Client: My target is a flavodoxin family protein from Bullifex: MQACIVIGGKNKDDQGILAVAKALSKGLESQGHSVDIINAYIDNDKKLTFYDYVIVGSSATTAFGGSIPDVISTFLKRCGQVSGKRCLAFVTKGGLRSQKTLSSLMKIMEQEGMYLKYSEVFKNEASALALGKRLNIERNF

My starting minibinder is: NKYKEIALRRLENFVKRKLFHEGKVNYKEAWEEQKKLFKEHYPEFDEEFFEEVYKEFLKKVKQ

Predicted structure:
Amino acid sequence: MQACIVIGGKNKDDQGILAVAKALSKGLESQGHSVDIINAYIDNDKKLTFYDYVIVGSSATTAFGGSIPDVISTFLKRCGQVSGKRCLAFVTKGGLRSQKTLSSLMKIMEQEGMYLKYSEVFKNEASALALGKRLNIERNF
Amino acid sequence: NKYKEIALRRLENFVKRKLFHEGKVNYKEAWEEQKKLFKEHYPEFDEEFFEEVYKEFLKKVKQ
């Protein structure tokens, strides 16, 4: 399967979410999948139309209300056809509001018509690697 | 109704996550948490809507 991980952390240089995305990618690649990591701040013209599975990640470190950086919604509006696309939402743990942050990310993806198959709050790289080794992204599931 | 599908999918995915991490799940408790989060983003639905979603979830897990 061809998958991508779109990250929109605190800023374009958020190393925490990048490390989590790399670990998740490594787990999925161990299953034989091809995975591209896409930074929503930098790769803002990237099209997602031909990926079989789309993962979107953000950081739960925003101070108020569990909000998601605007770059995520802006990117998803410009990334081509994603309605009906099978997807996963994740946030990196950054405090007590991780579930609210995850729910806000899910709303953004749902509003684009994306088909959420799973969602997660990752505590660390090890958790992301472990999920990546076990996550079933096959089309028929 | 696509919003029923969204609510159902949120519950199904949360249940999968609970089973993955904890090896068990209380369906009613999981639903109450997801319903609260869903209402924060989709506030226009009534209790009949939520009852229909939960009934459909329970039907699917008994299959």

Where do they meet?

Consultant: Binder helices 1 and 2 cover the target's helix from Gln99 to Gln111, its loop and strand from Tyr115 to Val121, and its Leu131 and Arg134. Here, residues numbered 99 upward are the target's, and lower ones the binder's. All structures and outcomes are computed predictions, not measurements. Each round modifies the template, the best design so far.

Client: Binder Phe20 rests against Leu131 and Arg134. What affinity change is expected for F20E?

Consultant: A decrease. Glu20 forms a salt bridge with Arg134 but leaves Leu131 and sits near Glu120, which probably repels it.

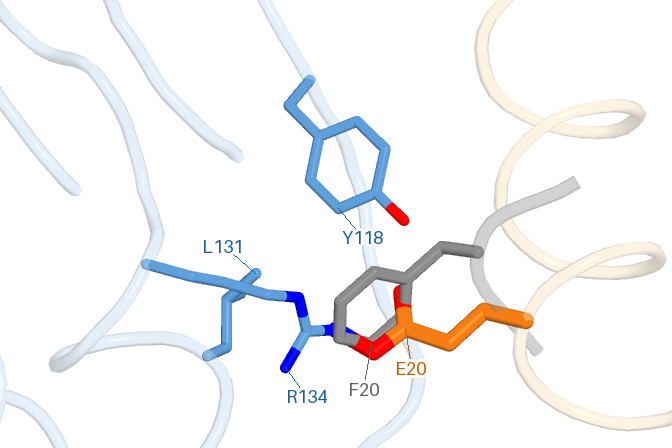
F20E near target Tyr118, Leu131 and Arg134, with the old side chain gray, the new orange and the target's residues blue. Throughout, dashed lines are the polar contacts of just the one model drawn; a bond that most other predictions lack is treated as absent in the text.

Client: Arg9 touches Tyr115 and Leu116; Arg10 touches Ser103, Met106 and Glu110; Leu37 meets Ser103. Are R9H, R10Y, F20P and L37P together a predicted improvement?

Consultant: No, a large step backward, with no reliable placement. Two helical prolines could distort the binder, though no swap is isolated.

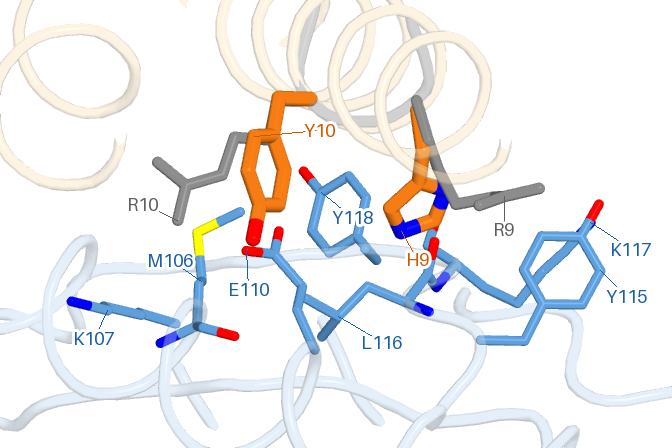
R10Y and R9H overlaid on the template's pose, near target Glu110 and Tyr115.

Client: Ile6 touches Glu110, Arg17 reaches Gln99 and the strand, and Glu40 pairs with Lys100. How do I6E, R10Q, R17G and E40F affect the modelled favourability of binding?

Consultant: It drops sharply, leaving the docking uncertain. Losing several polar partnerships at once may explain that.

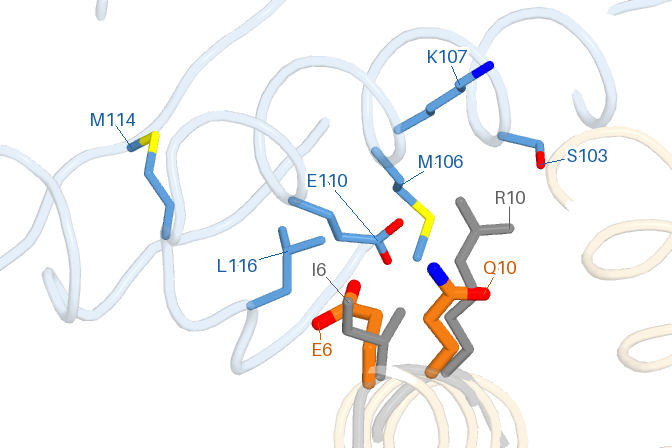
R10Q and I6E overlaid on the template's pose, near target Ser103 and Glu110.

Client: Lys16 contacts Tyr118 and Lys117's backbone, while Phe14, Lys60 and Lys62 have no lasting target contacts. How would you categorise F14Y, K16L, K60R and K62S together?

Consultant: As affinity-enhancing in the prediction, so all four enter the template. Leu16 keeps the Tyr118 contact without the backbone hydrogen bond. Removing positive charge near Lys117 may help, but the credit belongs to the set.

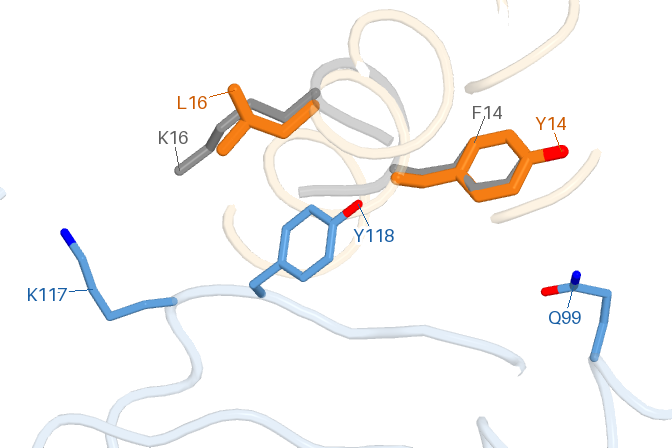
K16L and F14Y, with target Gln99, Lys117 and Tyr118.

Client: Binder Tyr42 now hydrogen-bonds to Glu110 and Gln111. What affinity change is expected from Y42S plus L16R, F20I and L37M, at three packing positions?

Consultant: A large decrease, with no dependable complex to inspect. Serine may be too short for Tyr42's bonds, but any of the four could contribute.

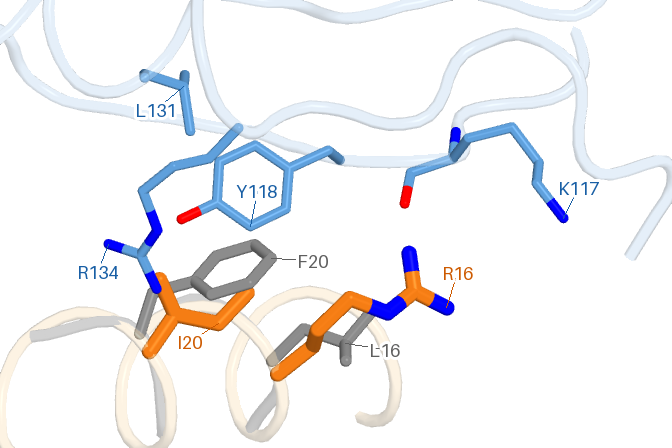
F20I and L16R overlaid on the template's pose, near target Tyr118 and Arg134.

Client: Arg9 hydrogen-bonds to Tyr115 and Leu116's backbone, close to the similarly charged Lys117. Is R9H alone a predicted improvement?

Consultant: No, a big step backward. His9 keeps Tyr115 but loses the backbone bond, suggesting that arginine's reach outweighs any repulsion.

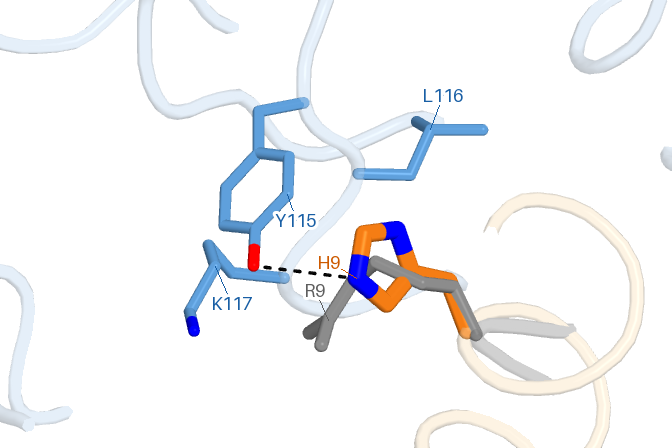
R9H beside target Tyr115, Leu116 and Lys117.

Client: Arg10 hydrogen-bonds to Ser103, leans on Met106 and forms a salt bridge with Glu110. How does R10S affect computed binding favourability?

Consultant: It falls steeply, and the binder has no convincing position. Serine presumably lacks the length and charge to hold this target helix.

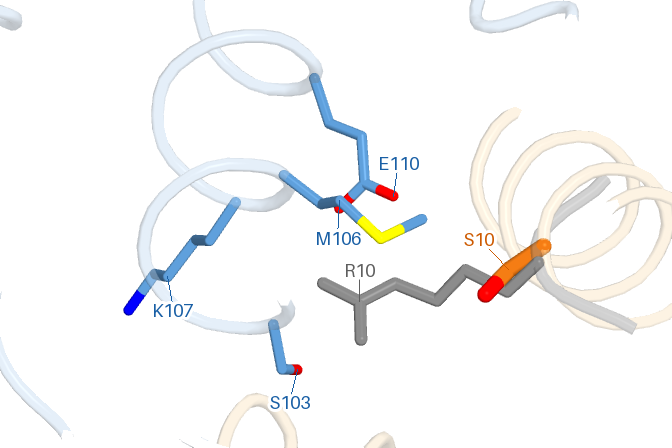
R10S overlaid on the template's pose, near target Ser103, Met106 and Glu110.

Client: Asn13 hydrogen-bonds to Leu116's backbone and touches Lys117 and Tyr118. Which category fits N13I?

Consultant: Strongly affinity-enhancing, by prediction, and it joins the template. Ile13 lies along Leu116 through Ser119, while Arg17 regains a bond to Ser119's backbone. Broader nonpolar packing apparently repays the loss of asparagine's hydrogen bond.

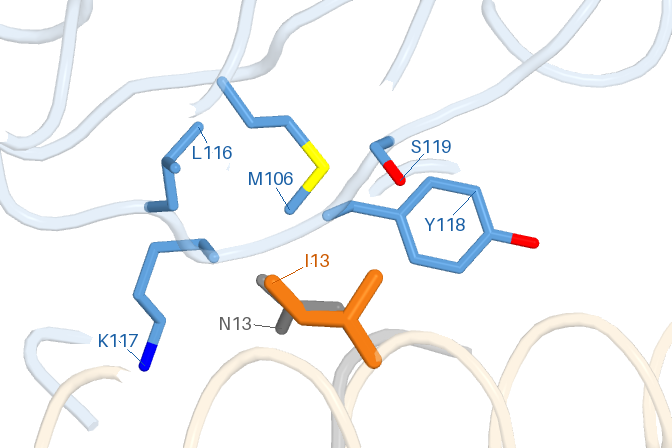
N13I against target Met106 and Leu116 through Ser119.

Client: Phe20 currently touches just Arg134. What is the expected affinity change for F20M?

Consultant: None to speak of, so Phe20 stays. Met20 contacts Tyr118 and Arg134, seemingly an equivalent hydrophobic cover.

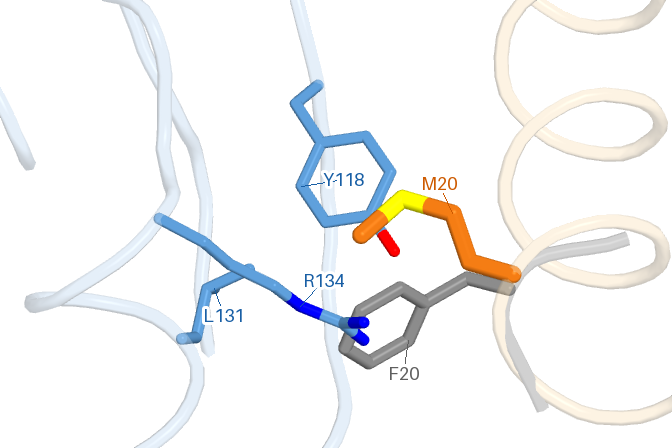
F20M among target Tyr118, Leu131 and Arg134.

Client: His21 sits against Glu120 and hydrogen-bonds to it. Is H21T a predicted improvement?

Consultant: No, a step backward. Thr21 makes no persistent contact, probably because it is too short.

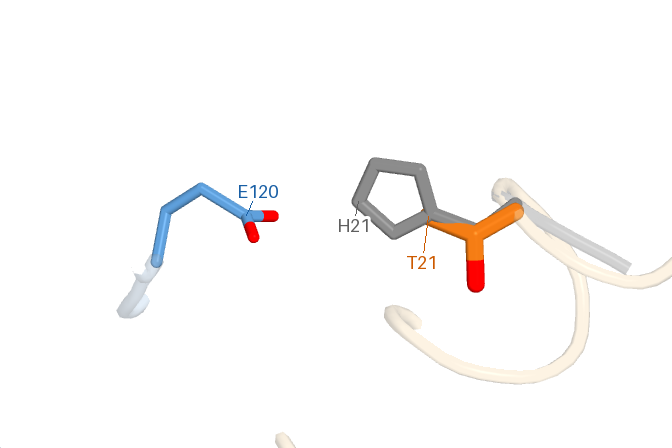
H21T beside target Glu120.

Client: Arg9 now rests on Tyr115, still near Lys117. How does R9N affect modelled binding favourability?

Consultant: It goes down. Asn9 bonds to Leu116's backbone, which apparently cannot replace packing against the Tyr115 ring.

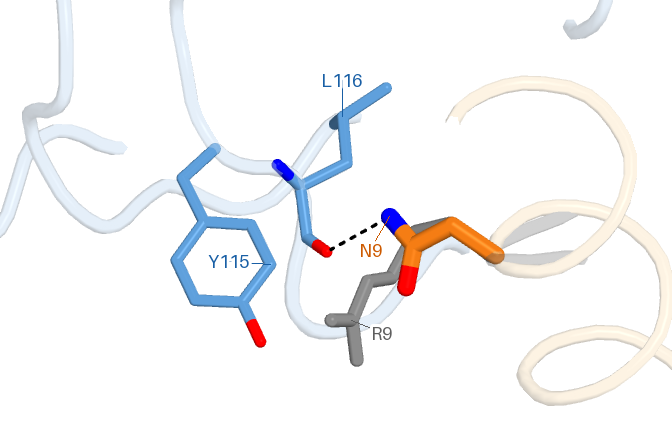
R9N beside target Tyr115 and Leu116.

Client: Back at Phe20, against Arg134, how would you categorise F20L?

Consultant: Affinity-neutral in the model, leaving the template unchanged. Leu20 touches Tyr118 instead, so this patch seems to accept several hydrophobic shapes.

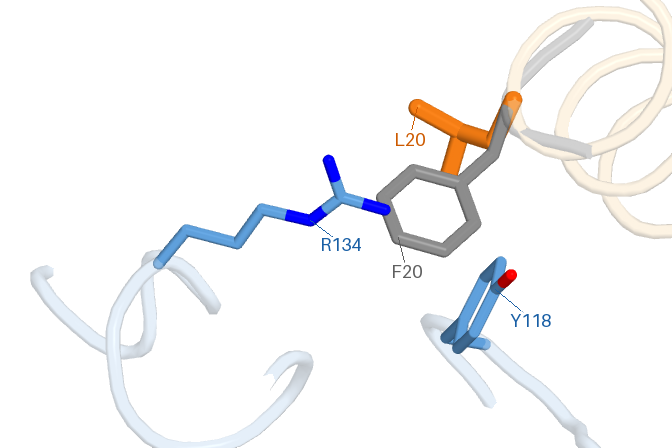
F20L near target Tyr118 and Arg134.

Client: What affinity change is expected when R9L replaces the arginine lying on Tyr115?

Consultant: A large decrease, without a trustworthy binding arrangement. Histidine, asparagine and leucine all fall short, suggesting a need for both length and a polar tip.

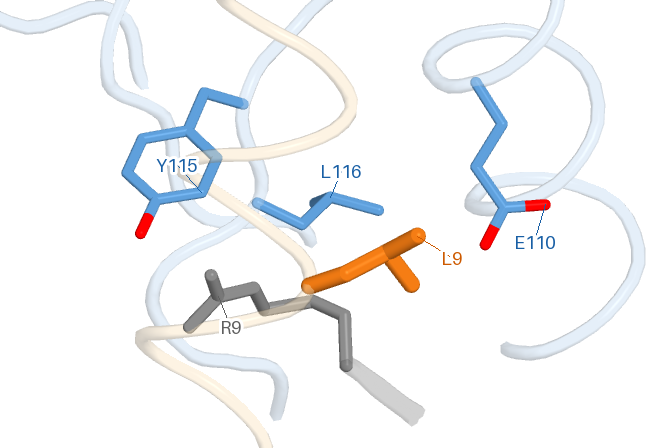
R9L overlaid on the template's pose, near target Tyr115 and Leu116.

Client: Ile6 meets Glu110, Ile13 spans Leu116 to Ser119, Phe20 meets Arg134, and Val15 has no regular target partner. Are I6L, I13M, V15A and F20E a predicted improvement?

Consultant: No, a major step backward. Leu6 keeps Glu110, Met13 loses Ser119, and Glu20 bonds to Tyr118 and Arg134. F20E is suspect, given its showing alone, but these contacts don't explain so large a drop.

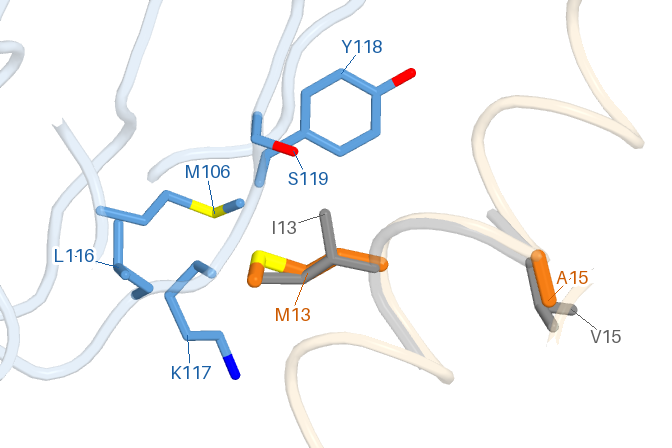
I13M and V15A, with target Met106 and Leu116 through Ser119.

Client: On binder helix 2, His41 hydrogen-bonds to Ser103 and, through its backbone, Lys107, and also touches Ser104. How does H41N affect computed binding favourability?

Consultant: It goes up, and Asn41 enters the template. Both bonds survive and Tyr42 gains contact with Lys107, although the Ser104 contact, Glu40's salt bridge and some Arg10 contacts disappear. The smaller amide may fit better, but the contacts give no clear reason.

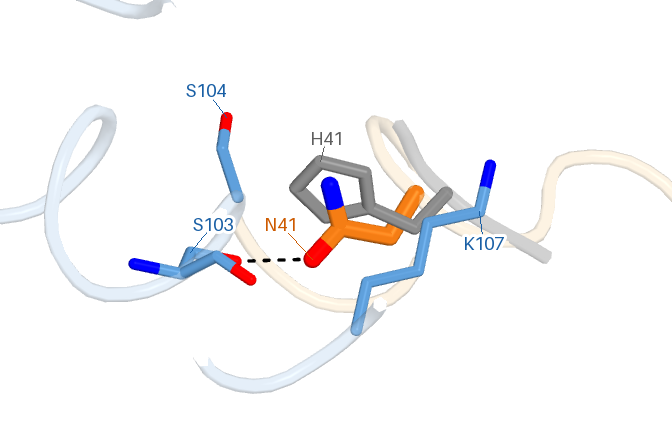
H41N beside target Ser103, Ser104 and Lys107.

Client: Arg9 meets Tyr115, Leu16 meets Tyr118, Arg17 bonds to Gln99, Ser119 and Glu120, and Tyr42 contacts Lys107 and Glu110. Which category fits R9F, L16Y, R17W and Y42Q?

Consultant: Strongly affinity-reducing, by prediction, with no credible docking. Replacing both arginines with aromatics may be costly, though the swaps cannot be separated.

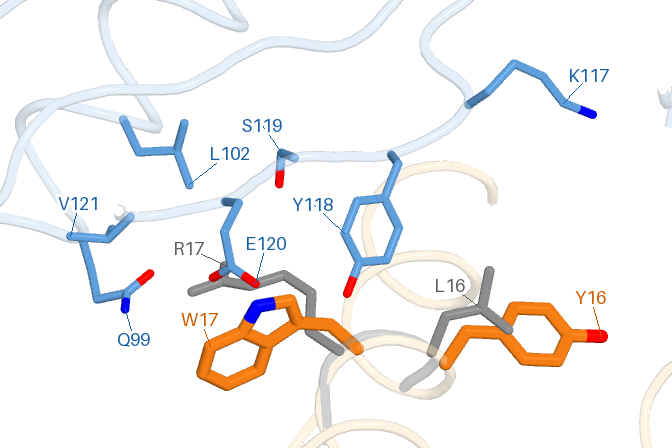
R17W and L16Y overlaid on the template's pose, near target Gln99, Tyr118 and Glu120.

Client: Ile6 and Asn41 face the target helix, while Ile13 and Leu16 share Tyr118. What affinity change is expected from I6Y, I13N, L16Q and N41L?

Consultant: A large decrease. Tyr6 adds a bond to Glu110's backbone and Gln16 keeps Tyr118, but Asn13 packs less broadly and Leu41 loses its hydrogen bonds. Undoing N13I is a likely contributor.

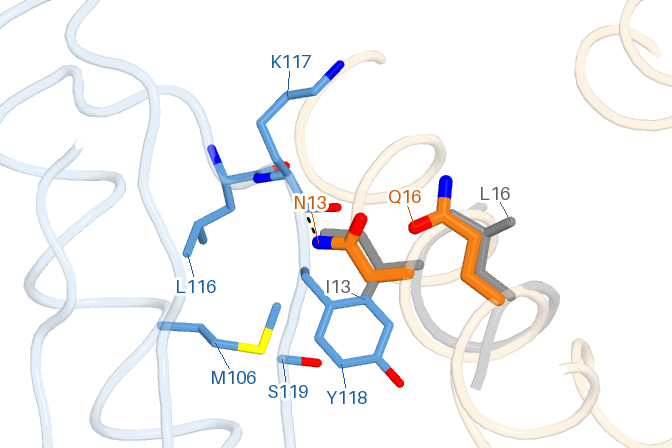
I13N and L16Q, with target Met106 and Leu116 through Ser119.

Client: Which design comes out best?

Consultant: The one carrying N13I, F14Y, K16L, H41N, K60R and K62S, with a confidently modelled interface and far better predicted binding than the start: NKYKEIALRRLEIYVLRKLFHEGKVNYKEAWEEQKKLFKENYPEFDEEFFEEVYKEFLKRVSQ

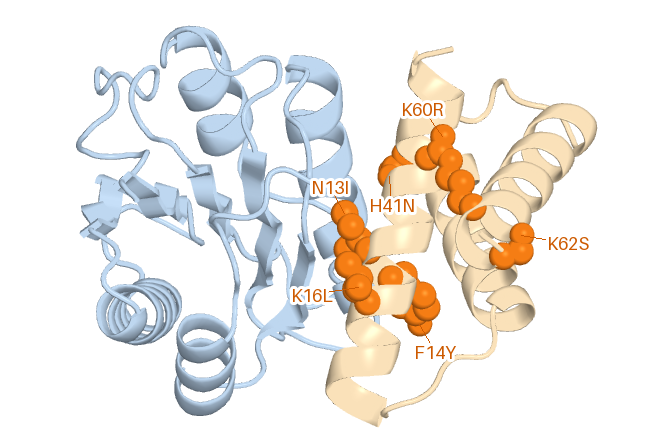
The final complex, target pale blue and binder pale orange, with changed side chains as orange spheres.

Client: What does this target want from a binder?

Consultant: The predictions favor hydrophobic packing along its loop and strand, especially from Ile13, with Leu16 alongside. Around that they favor long arginines: Arg9 on Tyr115, Arg10 at Ser103 and Glu110, and probably Arg17 at Gln99 and Glu120, though it is never swapped alone. His21 reaches Glu120, while the small, polar Asn41 and aromatic Tyr42 meet the target helix. Position 20 accepts phenylalanine, methionine or leucine. They disfavor glutamate there, shorter residues at 9, 10 or 21 and, less certainly, prolines within the helices.